Substitutions in a minibinder against the Halobacteriales LWR-salt protein

The binder covered an exposed strand edge on the LWR-salt protein from Halobacteriales, together with the neighbouring loops and the end of a helix. The first strand of this 83-residue minibinder paired with the target's backbone, and its helix lay alongside.

Target sequence: MGGRYVFAVRFRLEPARDVTVEPNEFETRLSREAEEPGEEGWRFFRDNLWRGELADGAHFRDLTEDALDVTVLSVEYRAFEMDEAYRETFREAIAADLDAFRADTVDEVVNKYLGSSLEVESE

Starting binder sequence: NRVEKLRIDINMAFTAFDFKTGKKIKAKAEIEIEIEIEIDDDDVKVKIKVKVKLEVEAENEDDAKEVIKFLRDFLRRLLLKFQ

Here is the predicted structure of the unmutated complex.
Amino acid sequence: MGGRYVFAVRFRLEPARDVTVEPNEFETRLSREAEEPGEEGWRFFRDNLWRGELADGAHFRDLTEDALDVTVLSVEYRAFEMDEAYRETFREAIAADLDAFRADTVDEVVNKYLGSSLEVESE
Amino acid sequence: NRVEKLRIDINMAFTAFDFKTGKKIKAKAEIEIEIEIEIDDDDVKVKIKVKVKLEVEAENEDDAKEVIKFLRDFLRRLLLKFQ
């Protein structure tokens, strides 16, 4: 299974003038498969997250709204889910280049960008 | 080669009320979208899988079809960016 980033996107349905919808706000789960550590783009967490949150949530909301063509109320980062094999490779890749993450330990890197959002699946 | 995979899981349950007719239609929709984008130099390949499960509670088939059309149009708008 590898790894994936999970987001919650809240959006609003806006029906025709003579119709109302109740409720009209919904949350959807969006996930993005994470690259294998060392492959291009694998540092998504460094570039886009801080302390377990999107660094620029407003920007991601705008992008999502443009992409989905519905009113998007928010985009929130939820979790980085991974299996055990990915976790080991991920931690090794961080350890091999700590200077790129401006940190002294792997745990510092994980905490700085991911906070408590890392979830390891037992399967 | 670069491959990006996205998954969108939408679950909606709502009542649509038409002020002109006074009709109420209940709907539930489960929509799963998987998007795979493969980038290879100058070539981009996009594969989209969509799974939709709809439950519509209406007085007749014509009313159900109207809600289904609304949800199809909603889904079409969601997918336009990836064409």
């Amino acid at each position: 299974m590898g790894g994936r980033y999970v987001f919650a996107v809240r959006f609003r349905l806006e029906p025709a003038r003579d119709v109302t919808v109740e409720p009209n706000e919904f949350e959807t789960r969006l996930s993005r498969e994470a690259e294998e550590p060392g492959e291009e783009g694998w540092r998504f967490f460094r570039d886009n997250l801080w302390r377990g949150e999107l660094a620029d949530g407003a920007h991601f909301r705008d992008l999502t709204e443009d992409a989905l063509d519905v009113t998007v109320l928010s985009v929130e980062y939820r979790a980085f889910e991974m299996d055990e094999a990915y976790r080991e490779t991920f931690r090794e890749a961080i350890a091999a280049d700590l200077d790129a993450f401006r940190a002294d330990t792997v745990d510092e890197v994980v905490n700085k960008y991911l906070g408590s959002s890392l979830e390891v699946e037992s399967e | 080669n670069r491959v990006e995979k996205l998954r969108i899981d939408i679950n909606m349950a709502f009542t649509a009320f038409d002020f002109k007719t006074g009709k109420k239609i209940k709907a539930k929709a489960e929509i799963e979208i998987e998007i795979e984008i493969e980038i290879d130099d100058d070539d981009v390949k996009v594969k989209i899988k969509v799974k939709v499960k709809l439950e519509v509670e209406a007085e007749n088939e014509d009313d159900a079809k109207e809600v289904i059309k609304f949800l199809r149009d909603f889904l079409r708008r969601l997918l336009l960016k990836f064409q």

All structures and effects on binding described here were computed, not measured. Every substitution was made in the binder, and each candidate was built from the running best and compared with it.

1. Leucine 78 to valine left predicted affinity about the same. Both side chains rested against target Leu68 from the binder's helix, so the shorter one seemed to suffice. Elsewhere, binder Lys20 lost its salt bridge to target Asp18, and binder Phe74 lost contact with target Phe11. The starting design remained the running best.

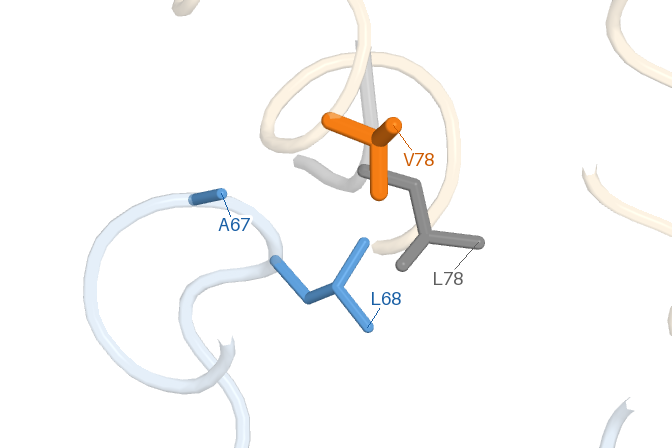
Leucine 78 to valine beside target Ala67 and Leu68, with the old side chain in gray, the new one in orange and target residues in blue. Only one of the repeated predictions is pictured each time, with dashes for its possible hydrogen bonds; the discussion ignores those that don't recur across predictions.

2. Methionine 12 to lysine made the candidate far less likely to bind, by the model. Methionine had reached from the first strand to target Phe11, Leu13 and Phe26, whereas the lysine variant could not be placed reliably. Burying a charge among those nonpolar residues was probably too costly.

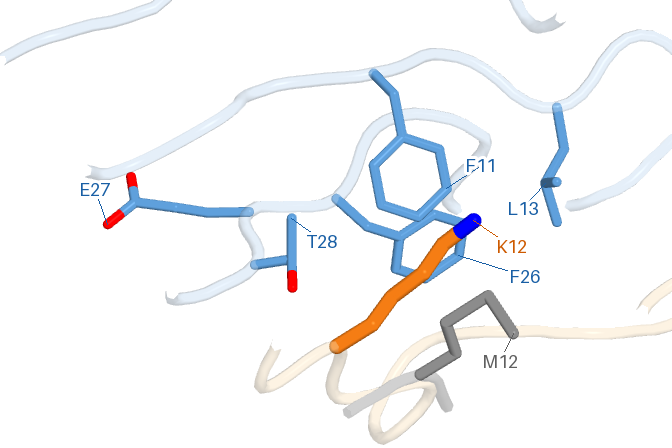
Methionine 12 to lysine, with the variant laid onto the earlier design's pose near target Phe11, Leu13 and Phe26.

3. Isoleucine 10 to tyrosine made little difference to predicted affinity and was not kept. On the first strand, isoleucine had only grazed target Phe11 and Thr28, while the larger ring pressed against both. Binder Phe74 lost its own contact with target Phe11, which may have offset the gain.

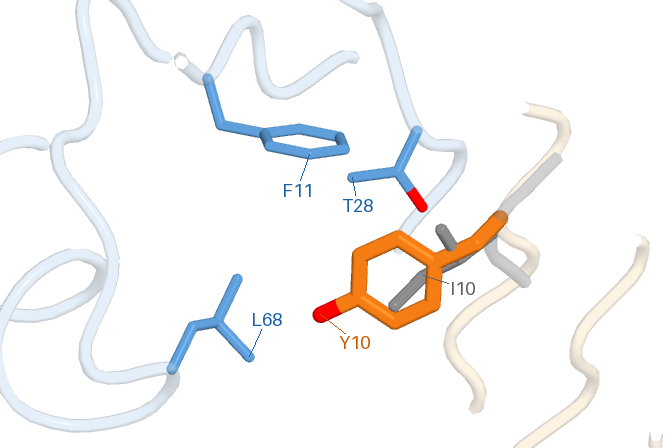
Isoleucine 10 to tyrosine, with target Phe11, Thr28 and Leu68.

4. Isoleucine 8 to leucine and phenylalanine 17 to tyrosine together gave higher predicted affinity. On the first strand, binder Leu8 kept the contact with target Leu30 and added target Thr28. Binder Tyr17 retained the backbone hydrogen bond to target Thr20 and also lay against target Glu22. Either addition might have outweighed the loss of contact between binder Phe74 and target Phe11. This candidate became the running best.

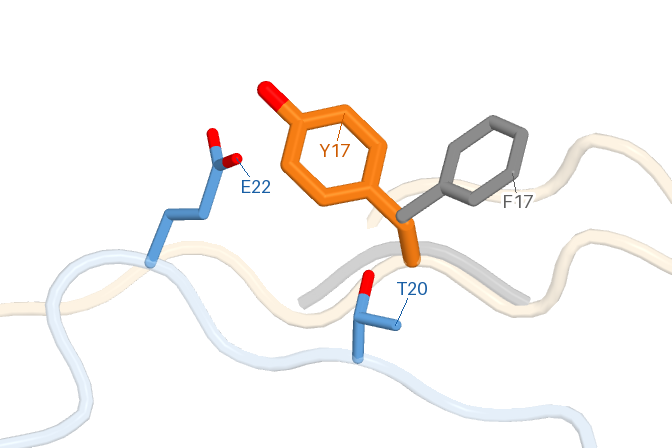
Phenylalanine 17 to tyrosine, with target Thr20 and Glu22.

5. With leucine 6 to phenylalanine and alanine 16 to leucine, the candidate was more likely to bind, by the model. Binder Phe6 reached target Leu30 as well as the earlier partner, Arg32. Further along the strand, binder Leu16 settled on target Val19, which alanine had hardly reached. Binder Phe70 and Phe74 gained contacts with target Val21 and Leu13, respectively, while binder Met12 and Phe14 lost theirs with Leu13. The larger side chains plausibly filled the interface better, though their effects were not separated. Both were carried forward.

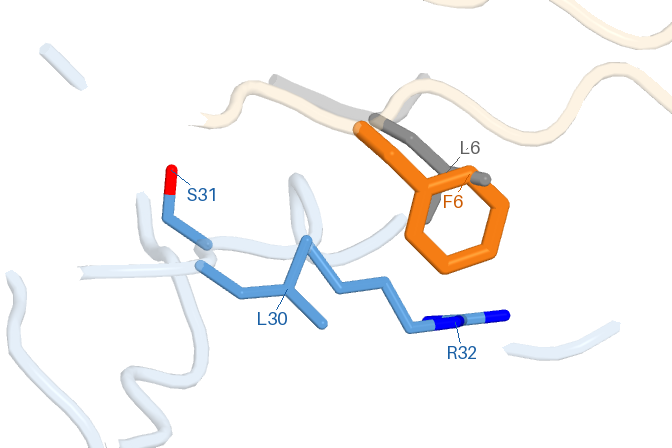
Leucine 6 to phenylalanine, with target Leu30, Ser31 and Arg32.

6. Predicted affinity was lower after the substitution of phenylalanine 19 to lysine. This loop position kept its backbone hydrogen bond and contact with target Asp18 and added target Val19 and Thr20, while packing along the strand shifted. However, neighbouring binder Lys20 lost its salt bridge to target Asp18. A second positive charge may have disturbed that pairing.

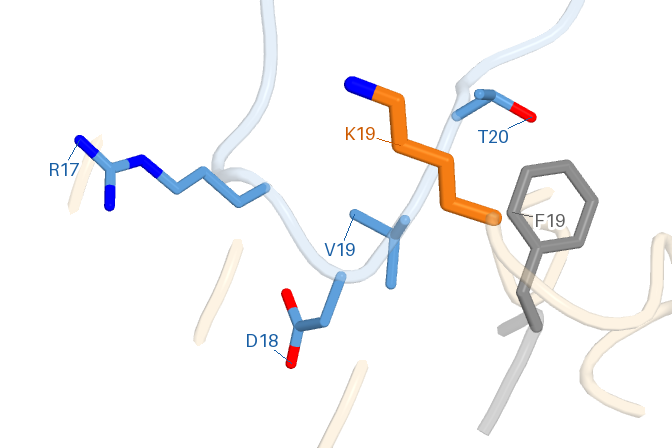
Phenylalanine 19 to lysine, with the old binder laid onto the new pose near target Asp18, Val19 and Thr20.

7. Threonine 15 to aspartate, combined with phenylalanine 70 to isoleucine, lowered predicted affinity. Binder Asp15 preserved the backbone hydrogen bond to target Glu22 but brought a like charge near it. On the helix, binder Ile70 still met target Leu13 and Pro15 but traded Val21 for Val19. Binder Lys20 also lost its hold on target Asp18. Either charge repulsion or removal of the ring could have been responsible.

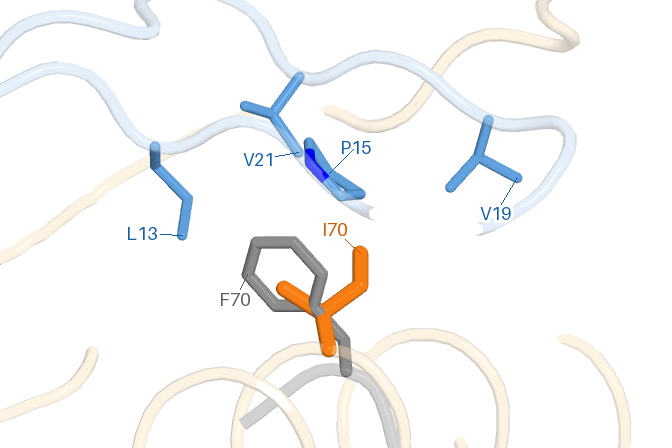
Phenylalanine 70 to isoleucine, with target Leu13, Pro15, Val19 and Val21.

8. Leucine 80 to lysine raised predicted affinity. The leucine, on the binder's helix, had made no lasting contact with the target, and the lysine only brushed target Asp69. Attraction to that acidic residue, or a polar side chain better suited to solvent, may have helped, although so faint a contact explained little. This candidate became the running best.

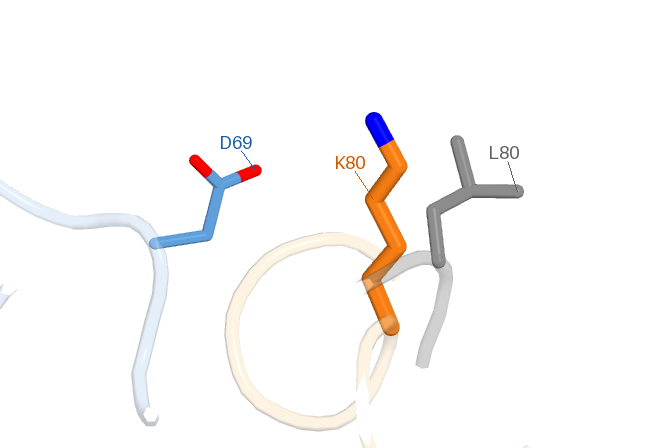
Leucine 80 to lysine, with target Asp69.

9. Changing leucine 8 to glutamine gave far lower predicted affinity. Glutamine still lay against target Leu30, and binder Lys80 drew closer to target Asp69, so lost contact was not the evident cause. More likely, a polar amide was poorly suited to a nonpolar site that had accepted both isoleucine and leucine.

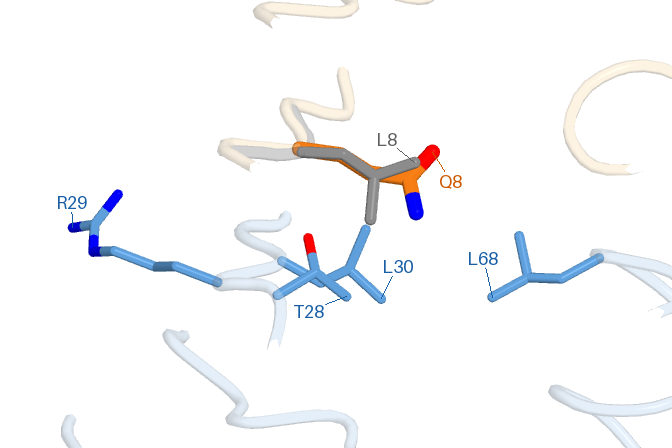
Leucine 8 to glutamine, with target Thr28, Arg29, Leu30 and Leu68.

10. Glutamate 66 to leucine left the candidate about as likely to bind, by the model. Both residues merely skimmed target Val19 from the helix, suggesting a peripheral position. Binder Phe14 gained a contact with target Phe26 without evident benefit, and the running best stayed as it was.

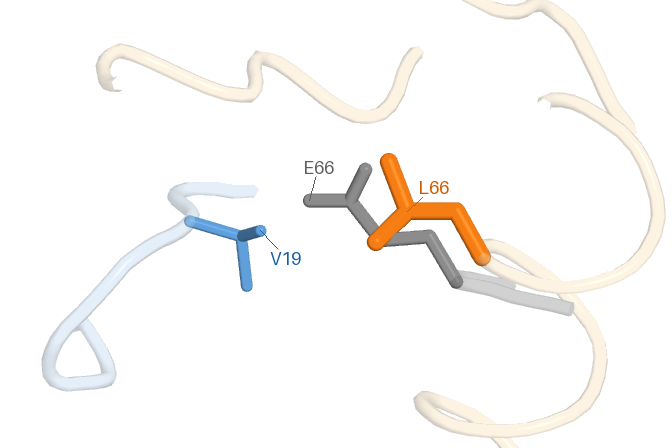
Glutamate 66 to leucine, with target Val19.

11. Phenylalanine 19 to tyrosine and arginine 77 to asparagine produced no clear change in predicted affinity. Binder Tyr19 reproduced the backbone hydrogen bond to target Asp18 and the packing against Asp18 and Thr20. On the helix, binder Asn77 stayed marginally in touch with target Leu68 and Asp69, losing only arginine's faint contact with target Glu14. Neither substitution was kept.

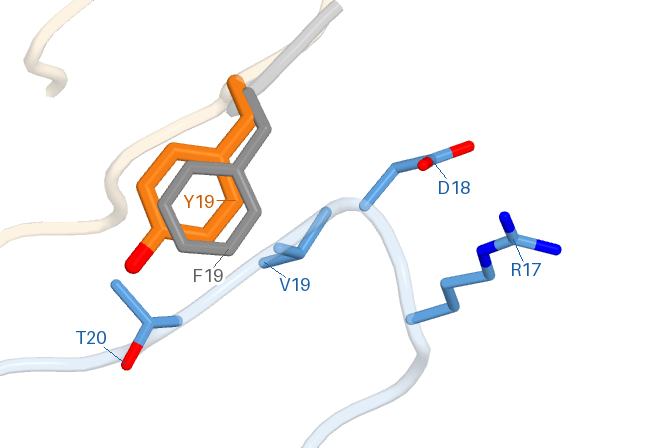
Phenylalanine 19 to tyrosine, with target Asp18, Val19 and Thr20.

12. The candidate with phenylalanine 14 to glycine and phenylalanine 82 to valine was far less likely to bind, by the model, and no dependable bound arrangement emerged. Binder Phe14 had rested on target Val21, while binder Phe82 had scarcely reached target Ala67 and Leu68. Glycine removed a ring and may have loosened the pairing strand, making it the likelier cause, but the helix substitution could also have contributed.

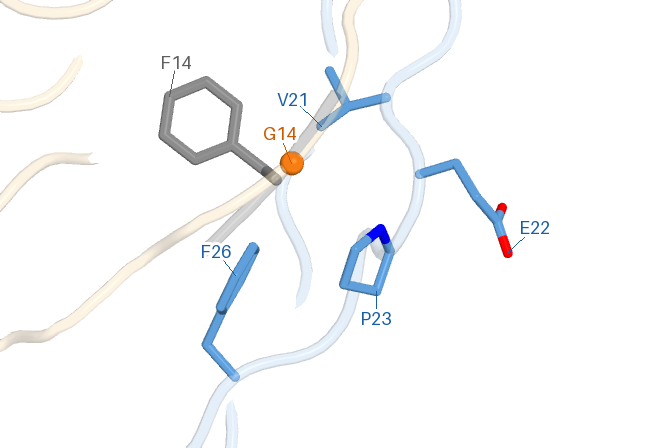
Phenylalanine 14 to glycine, with target Val21, Glu22, Pro23 and Phe26.

13. With phenylalanine 19 to serine and glutamate 66 to lysine, predicted affinity held steady. Binder Ser19 gave up the ring's contact with target Thr20 but added a hydrogen bond to the backbone of target Asp18, perhaps in compensation. Binder Lys66 found no steady partner, and binder Lys81 gained contact with target Asp66. The pair was not carried forward.

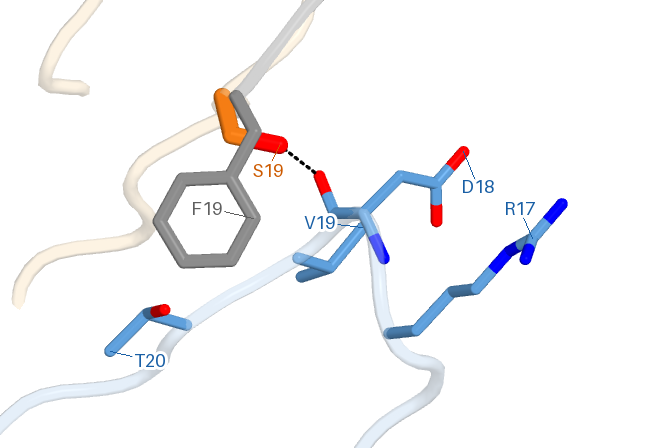
Phenylalanine 19 to serine, with target Asp18, Val19 and Thr20.

14. Phenylalanine 74 to methionine and arginine 77 to lysine, both on the helix, left predicted affinity essentially unchanged. Binder Met74 kept target Leu13 but lost Phe11, while binder Lys77 formed a hydrogen bond to the backbone of target Glu14. The first strand also gained some nonpolar contacts. Gains and losses may have balanced, and the running best was retained.

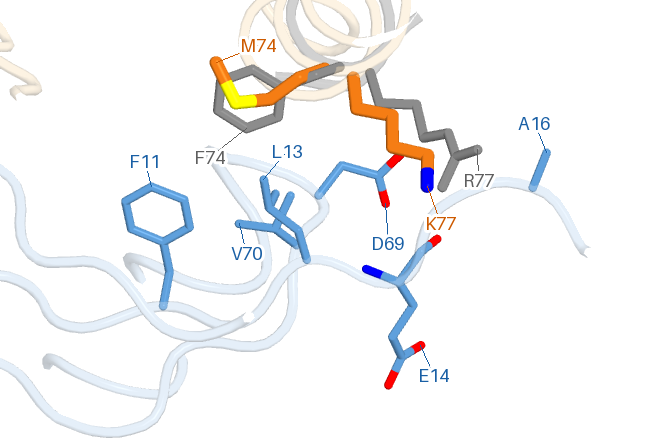
Arginine 77 to lysine and phenylalanine 74 to methionine, with target Phe11, Leu13, Glu14 and Asp69.

15. Arginine 7 to aspartate together with methionine 12 to valine sharply lowered predicted affinity. Binder Asp7 kept the backbone pairing with target Ser31 and even added a salt bridge to target Arg4. Binder Val12 still touched target Phe26, but binder Ile10 came away from target Thr28. The short valine may have underfilled the nonpolar patch, although the charge reversal could not be excluded as a cause.

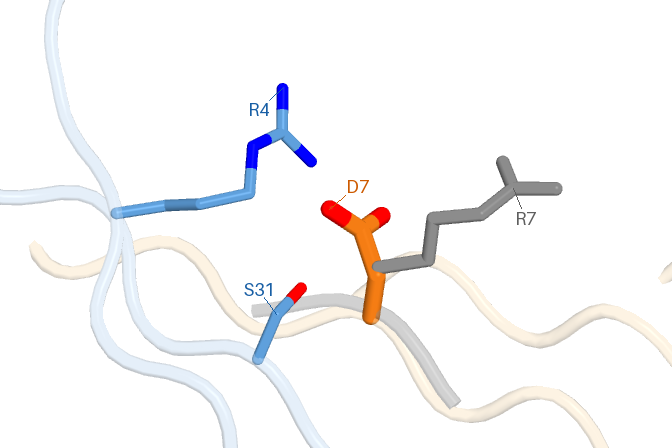
Arginine 7 to aspartate, with target Arg4 and Ser31.

16. After methionine 12 to leucine, the candidate was about as likely to bind as the running best, by the model, and did not replace it. Leucine preserved the contact with target Phe26, suggesting that another sizeable nonpolar residue could serve here. New contacts from binder Leu16 to target Val21 and from binder Lys81 to target Asp66 brought no clear advantage.

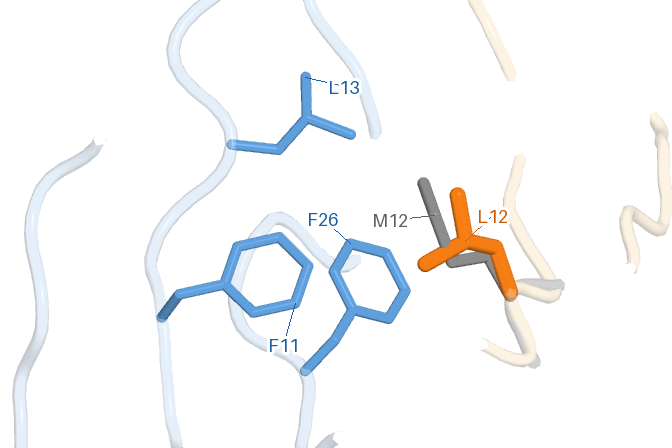
Methionine 12 to leucine, with target Phe11, Leu13 and Phe26.

17. Aspartate 9 to glutamate and tyrosine 17 to histidine had no appreciable effect on predicted affinity. Binder Glu9 kept the hydrogen bonds to target Thr28 and Arg29 and the salt bridge to Arg29, against which it now also packed. Binder His17 maintained the backbone pairing with target Thr20, while binder Phe70 lost target Pro15. The strand's main interactions survived, and neither substitution was kept.

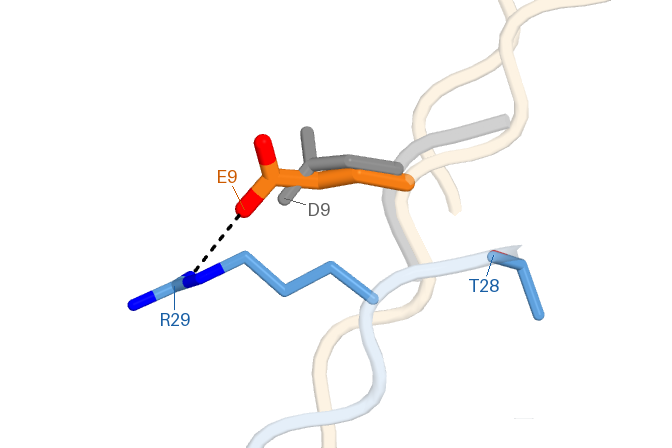
Aspartate 9 to glutamate, with target Thr28 and Arg29.

18. Arginine 77 to tyrosine gave far lower predicted affinity. Arginine had only grazed target Glu14, Leu68 and Asp69, whereas tyrosine lay against Asp69 and hydrogen-bonded to it. Loss of charge seemed an insufficient reason, since asparagine had been tolerated in candidate 11. The ring may have shifted the binder, whose Ile10 lost target Thr28, but the contacts did not explain so large a drop.

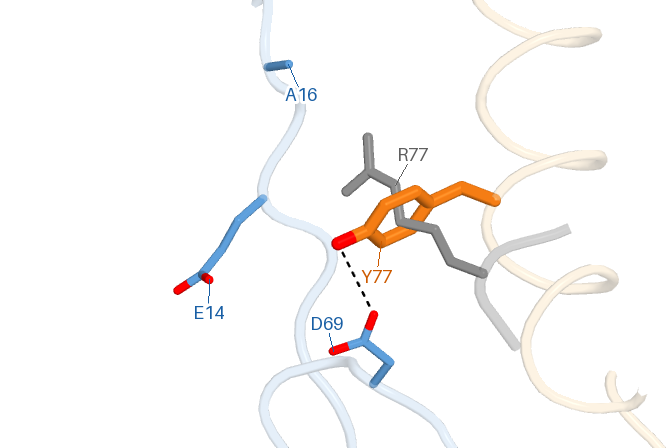
Arginine 77 to tyrosine, with target Glu14, Ala16 and Asp69.

The best design overall was candidate 8, with far higher predicted affinity than the start and a confidently modelled interface. It carried leucine 6 to phenylalanine, isoleucine 8 to leucine, alanine 16 to leucine, phenylalanine 17 to tyrosine and leucine 80 to lysine.

Final binder sequence: NRVEKFRLDINMAFTLYDFKTGKKIKAKAEIEIEIEIEIDDDDVKVKIKVKVKLEVEAENEDDAKEVIKFLRDFLRRLLKKFQ

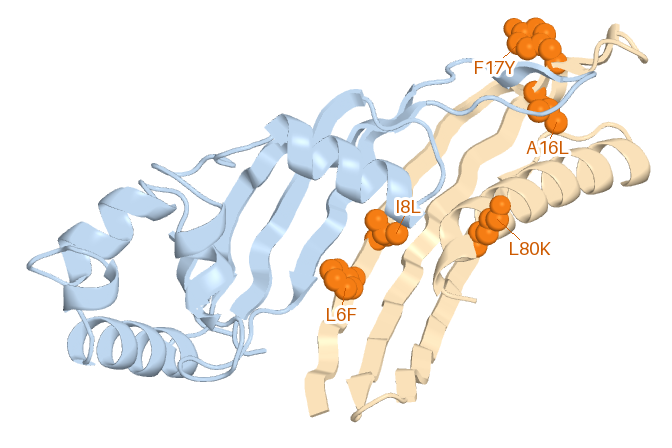
The whole final complex, with the target in pale blue, the binder in pale orange and side chains that differ from the start as orange spheres.

The predictions favored a binder whose backbone paired along the target, through positions 5, 7 and 9 to target Glu33, Ser31 and Arg29, and through positions 15, 17 and 19 to target Glu22, Thr20 and Asp18. Salt bridges from binder Lys5 and Asp9 accompanied that pairing. In between, sizeable nonpolar side chains were preferred: binder Leu8 on target Leu30, methionine or leucine at binder position 12 on target Phe26, and binder Phe14 on target Val21, with binder Phe6 and Leu16 favored as a pair. From the helix, binder Phe70, Phe74 and Leu78 covered the patch around target Phe11, Leu13 and Leu68, and lysine was preferred to leucine at position 80.

In the binder, the predictions argued against a polar residue at position 8, lysine at 12 or 19, and tyrosine at 77. Smaller side chains such as Val12, Gly14 and Ile70, and aspartate at 7 or 15, were also suspect, though each was tried only alongside another substitution. Overall, the model favored a well-filled nonpolar face beside the paired strands, and an extra hydrogen bond or salt bridge did not guarantee higher predicted affinity.